# Reading a nanobody interface on a DUF5655 protein

The starting design is a nanobody (VHH) that meets its target, a DUF5655 domain-containing protein from Nonomuraea, with CDR2, CDR3 and part of its framework. All structures and changes in binding described here come from computation, not experiment.

Target sequence: MDSWTVERHLDGKSAEVVGLYHRFIELAEGCGPFGYAVSKSAIVLKGTRRGFAGVVPGATGLKGFFDLRREVSDRRISRCDPYTKRLFVAQWSVSSAGDLDDEFAGWLREAYAVGQGAHLQGPPLR

Starting nanobody: QVQLQESGGGLVQAGGSLRLSCAASGQTFSDYNMGWFRQAPGKEREFVALILSLFGATYYADSVQGRFTISRDNAETTVYLQMNSLKPEDTAVYYCAATSRNGGLLEEHFGYWGQGTQVTVSS

Numbering is sequential along each chain and follows no antibody scheme. In CDR2, Y59 rests against target F65, Y83 and V89, while A57 meets target F65 and F55 meets target V56. In CDR3, L105 and L106 cover target D81, P82 and Y83, and R101 and G103 form backbone hydrogen bonds with target R79. From the framework, F47 lies against target Y83 and T84, while Y60, D62 and Q65 gather around target R50.

Each step makes one or more swaps in the parent sequence, the best design so far.

## Step 1

Problem: How does the starting nanobody respond to L52F+Y59K+G103L?

Solution: Predicted binding is weaker, and the variant cannot be placed reliably. Y59K trades a ring lying against target F65, Y83 and V89 for a flexible, charged chain. That is a plausible cost, but added bulk at binder positions 52 and 103, near target Q91 and R79 respectively, may contribute too.

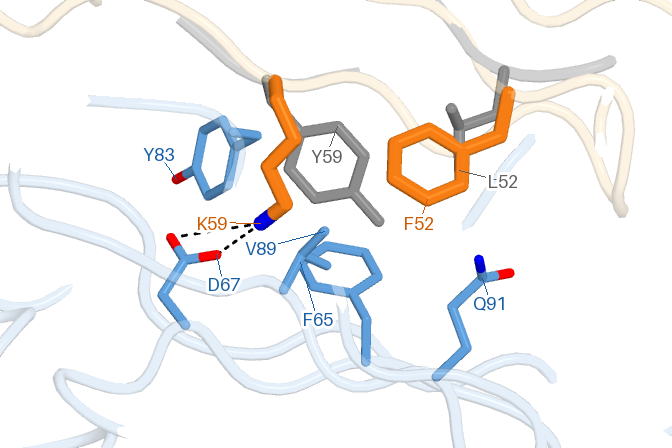
Y59K and L52F near target F65, Y83, V89 and Q91, with old side chains gray, new ones orange and target residues blue. These views use one predicted model apiece and draw its polar contacts as dashes; the text counts only contacts that most of the models share.

## Step 2

Problem: What follows from G104K in CDR3?

Solution: Predicted affinity is higher, and this becomes the parent sequence. The glycine only grazes target R79, and the lysine finds no lasting partner, but neighboring binder L105 now leans on R79. The benefit may be indirect, through a change in loop shape.

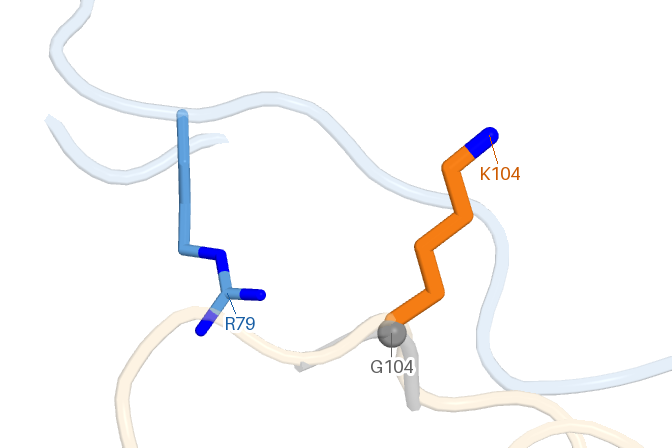
G104K beside target R79.

## Step 3

Problem: Does N102R, in the same loop, make a difference?

Solution: Predicted binding is about the same, so the swap is not kept. Both asparagine and arginine merely brush target R79, and the longer, positive side chain gains no contact.

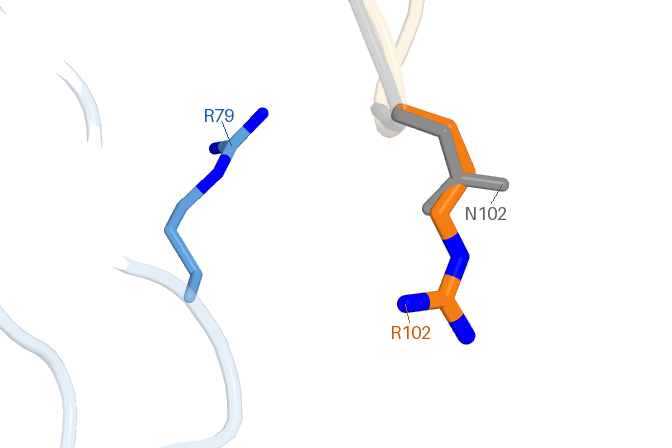
N102R beside target R79.

## Step 4

Problem: What does L52N do in CDR2?

Solution: Predicted affinity is much lower, with no dependable bound arrangement. The leucine has only a glancing contact with target Q91, which does not explain so large a loss. Its hydrophobic side chain might support the nanobody's own loops.

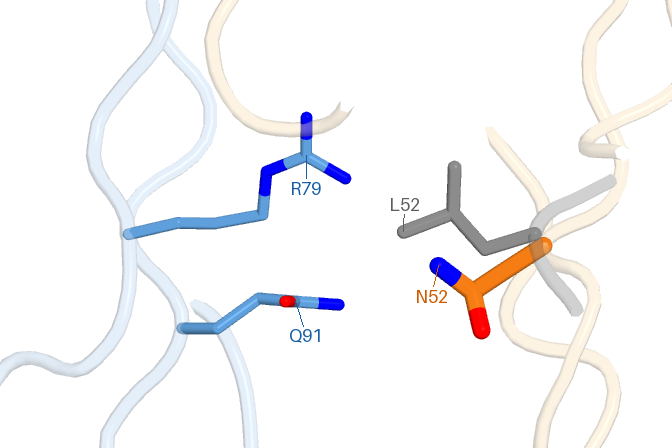
L52N, overlaid on the earlier design's pose, with target R79 and Q91.

## Step 5

Problem: How does T58A+G103N+L106G compare with the parent sequence?

Solution: Binding is predicted to be far weaker, and the pose becomes uncertain. In the parent sequence, T58 skims target F65, G103 has a backbone hydrogen bond with target R79, and L106 covers target P82, Y83 and T84. Removing the leucine side chain is a likely cost, though the three effects cannot be separated.

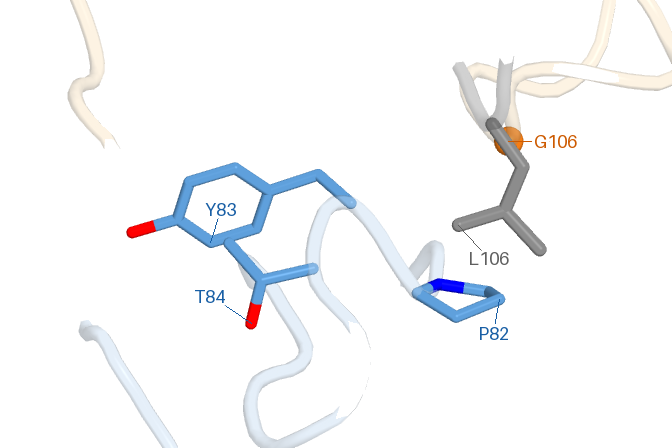
L106G with target P82, Y83 and T84.

## Step 6

Problem: What happens with L106P alone?

Solution: The result is much lower predicted affinity and no trustworthy placement. Proline lacks leucine's reach toward target P82, Y83 and T84, and it also restricts the backbone. Either property could disturb the fit of CDR3.

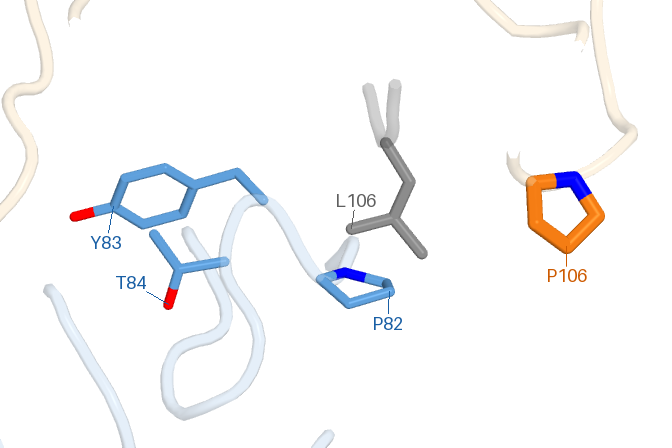
L106P, overlaid on the earlier design's pose, with target P82, Y83 and T84.

## Step 7

Problem: What is the effect of A57P+R101K+K104G?

Solution: Predicted binding is stronger. Binder P57 sits against target F65 as alanine does, and may stiffen CDR2. K101 makes a backbone hydrogen bond with target R79, which R101 only grazes in the parent sequence. Position 104 returns to glycine, and binder L105 loses its contact with R79. No single swap can take the credit. The new parent sequence is the starting design with A57P+R101K.

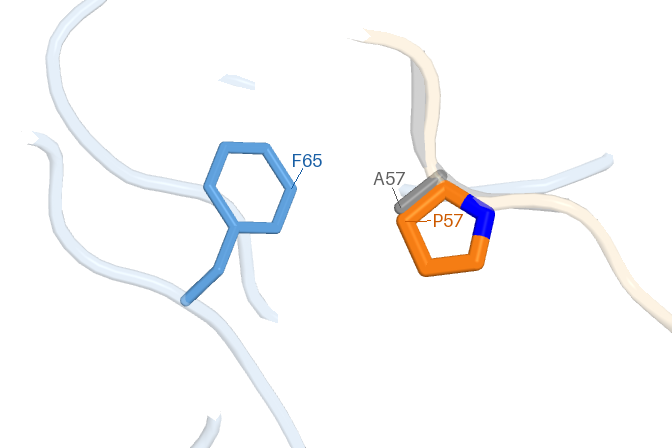
A57P beside target F65.

## Step 8

Problem: How does the nanobody fare with L106E?

Solution: Predicted affinity is far lower, and no clear pose emerges. Leucine offers a nonpolar surface to the rings of target P82 and Y83. A glutamate there would probably pay heavily for shedding the water around its charge.

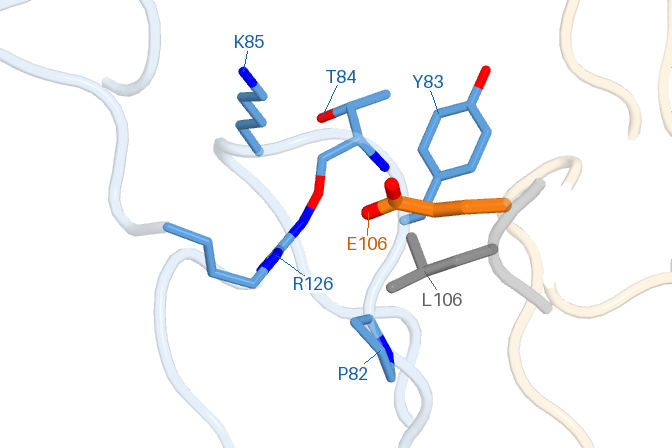
L106E with target P82, Y83, T84, K85 and R126.

## Step 9

Problem: What comes of Y59V in CDR2?

Solution: This swap gives much weaker predicted binding and an unresolved pose. The tyrosine spans target Y83 and V89. Valine is hydrophobic but short, which suggests that this site needs the reach or flat face of a ring.

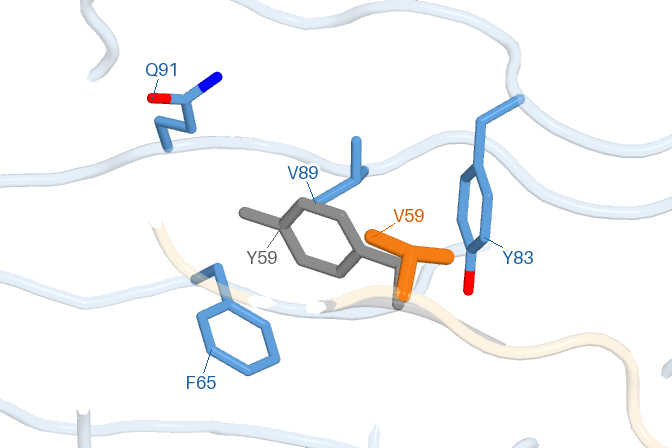
Y59V, overlaid on the earlier design's pose, with target F65, Y83, V89 and Q91.

## Step 10

Problem: What does T58Y do one position earlier?

Solution: Predicted affinity is lower. Threonine has no consistent partner on the target, whereas tyrosine lies against target S41. An added contact is not always a gain, and a bulky ring may be a poor match for this small polar residue.

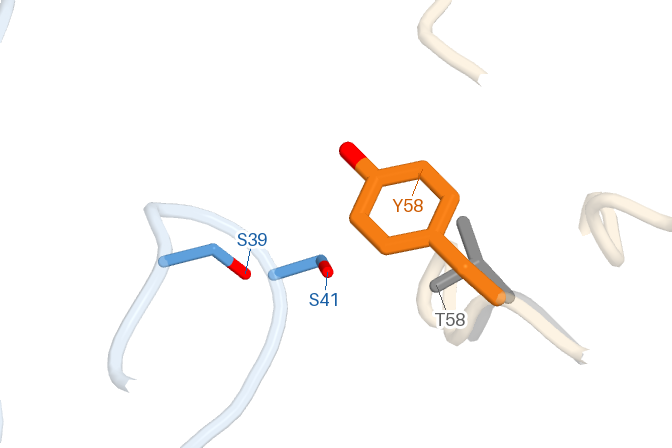
T58Y with target S39 and S41.

## Step 11

Problem: How does E108Y in CDR3 turn out?

Solution: Predicted binding is far weaker, with no reliable placement. The glutamate holds no persistent target contact in the parent sequence, so contacts leave the loss unexplained. Its negative charge may help by attracting nearby target R126.

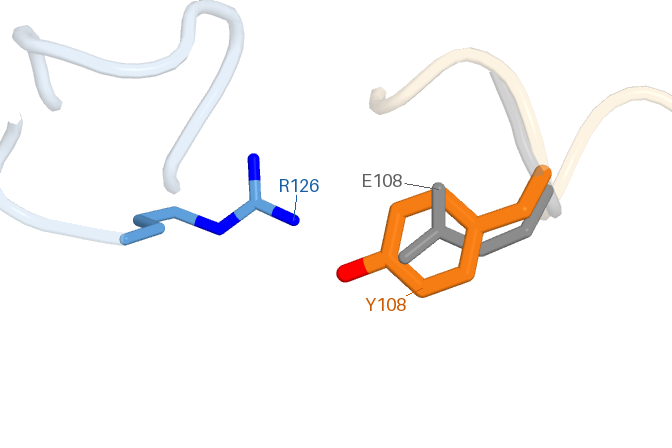
E108Y, overlaid on the earlier design's pose, with target R126.

## Step 12

Problem: What happens when L105I exchanges leucine for its isomer?

Solution: Affinity is predicted to be much lower, and the bound position is unclear. Leucine fits against target D81 and Y83. Isoleucine has the same size but branches closer to the backbone, so side-chain shape or loop conformation probably matters here.

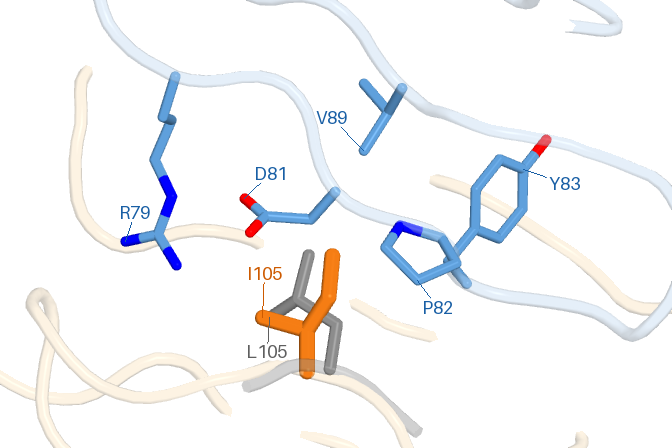
L105I with target R79, D81, P82, Y83 and V89.

## Step 13

Problem: What is the result of P57S?

Solution: Predicted binding is weaker. Both residues touch target F65, but serine is more polar and leaves the backbone freer. Proline's rigidity or nonpolar ring may account for the difference.

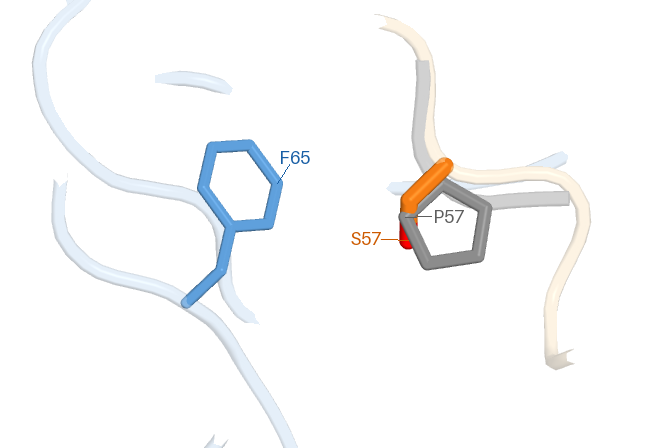
P57S beside target F65.

## Step 14

Problem: How does T58E compare with the parent sequence?

Solution: Predicted affinity is higher, and T58E joins the parent sequence. Where threonine lacks a regular contact, glutamate forms a hydrogen bond with target S41. Together with step 10, this suggests that the serine hydroxyl is better served by a flexible acceptor than by aromatic bulk.

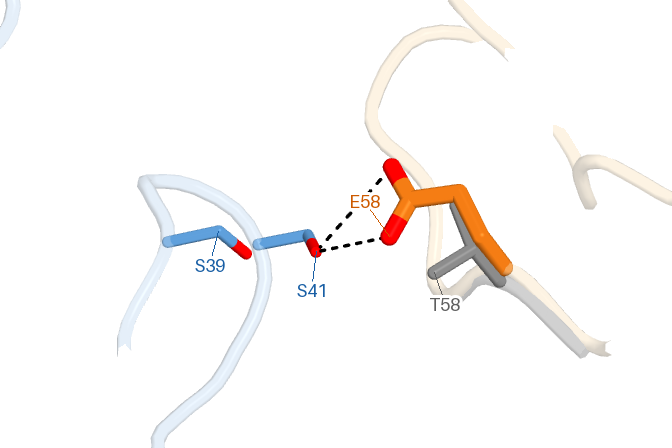
T58E with target S39 and S41.

## Step 15

Problem: What does N102R do in the current parent sequence?

Solution: This time predicted binding is much weaker. Either residue still only brushes target R79, so the contacts do not explain the contrast with step 3. A swap that is neutral in one sequence can be costly in another.

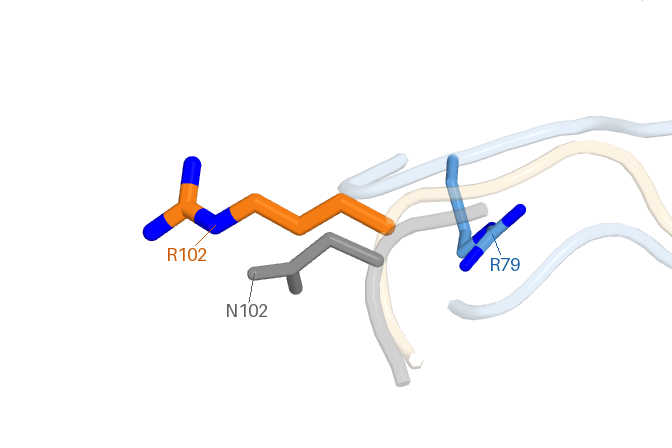
N102R with target R79.

## Step 16

Problem: What follows from Y59A+G103A+L106F?

Solution: Predicted affinity is far lower, and the variant has no convincing pose. Y59A removes the ring that meets target F65, Y83 and V89. G103A adds a methyl group near target R79, and L106F enlarges the side chain facing target P82, Y83 and R126. Step 9 makes the lost tyrosine a suspect, but any of these swaps could contribute.

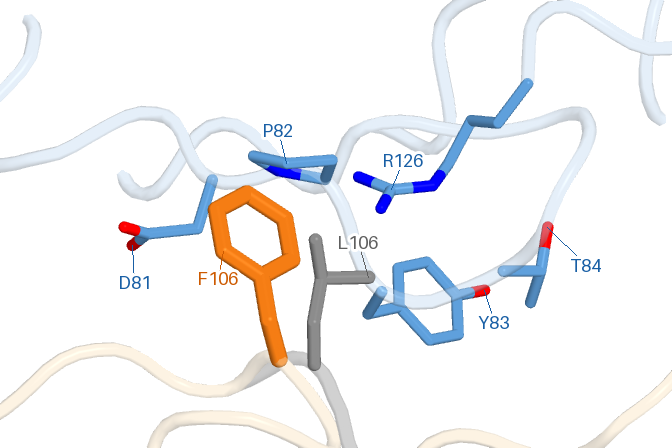
L106F, overlaid on the earlier design's pose, with target D81, P82, Y83, T84 and R126.

## The final design and what the target wants

The best design comes from step 14 and carries A57P+T58E+R101K. Its predicted binding is much stronger than that of the starting nanobody, and its interface is modelled with confidence.

Final nanobody: QVQLQESGGGLVQAGGSLRLSCAASGQTFSDYNMGWFRQAPGKEREFVALILSLFGPEYYADSVQGRFTISRDNAETTVYLQMNSLKPEDTAVYYCAATSKNGGLLEEHFGYWGQGTQVTVSS

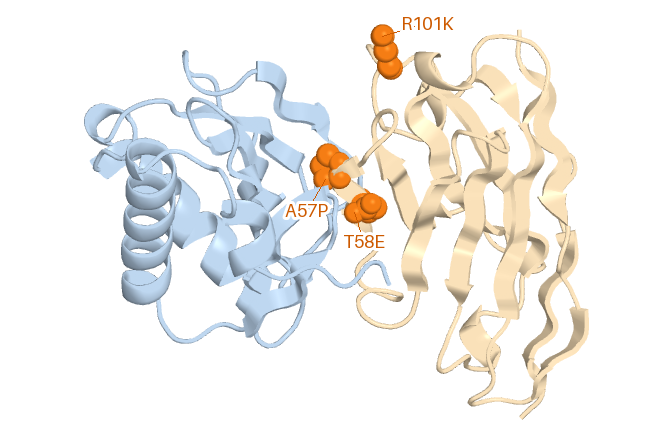
The whole final complex, with the target pale blue, the binder pale orange and side chains that differ from the start as orange spheres.

The predictions favor closely fitted nonpolar contacts around target Y83: an aromatic tyrosine at binder position 59 and leucines at 105 and 106. In CDR2, they also favor proline over serine at 57, against target F65, and glutamate at 58 to accept a hydrogen bond from target S41.

Polar contacts surround this core. Binder K101 and G103 form backbone hydrogen bonds with target R79, while binder D62 and E108 form salt bridges with target R50 and R126, respectively. The framework contacts, including binder F47 against target Y83 and T84, remain untested by swaps.

The predictions disfavor shortening binder Y59, moving the branch of L105, placing proline or glutamate at 106, and putting tyrosine at 58. They also argue for keeping binder L52, N102 and E108, where a swap can be costly even when the residue shows little direct contact with the target.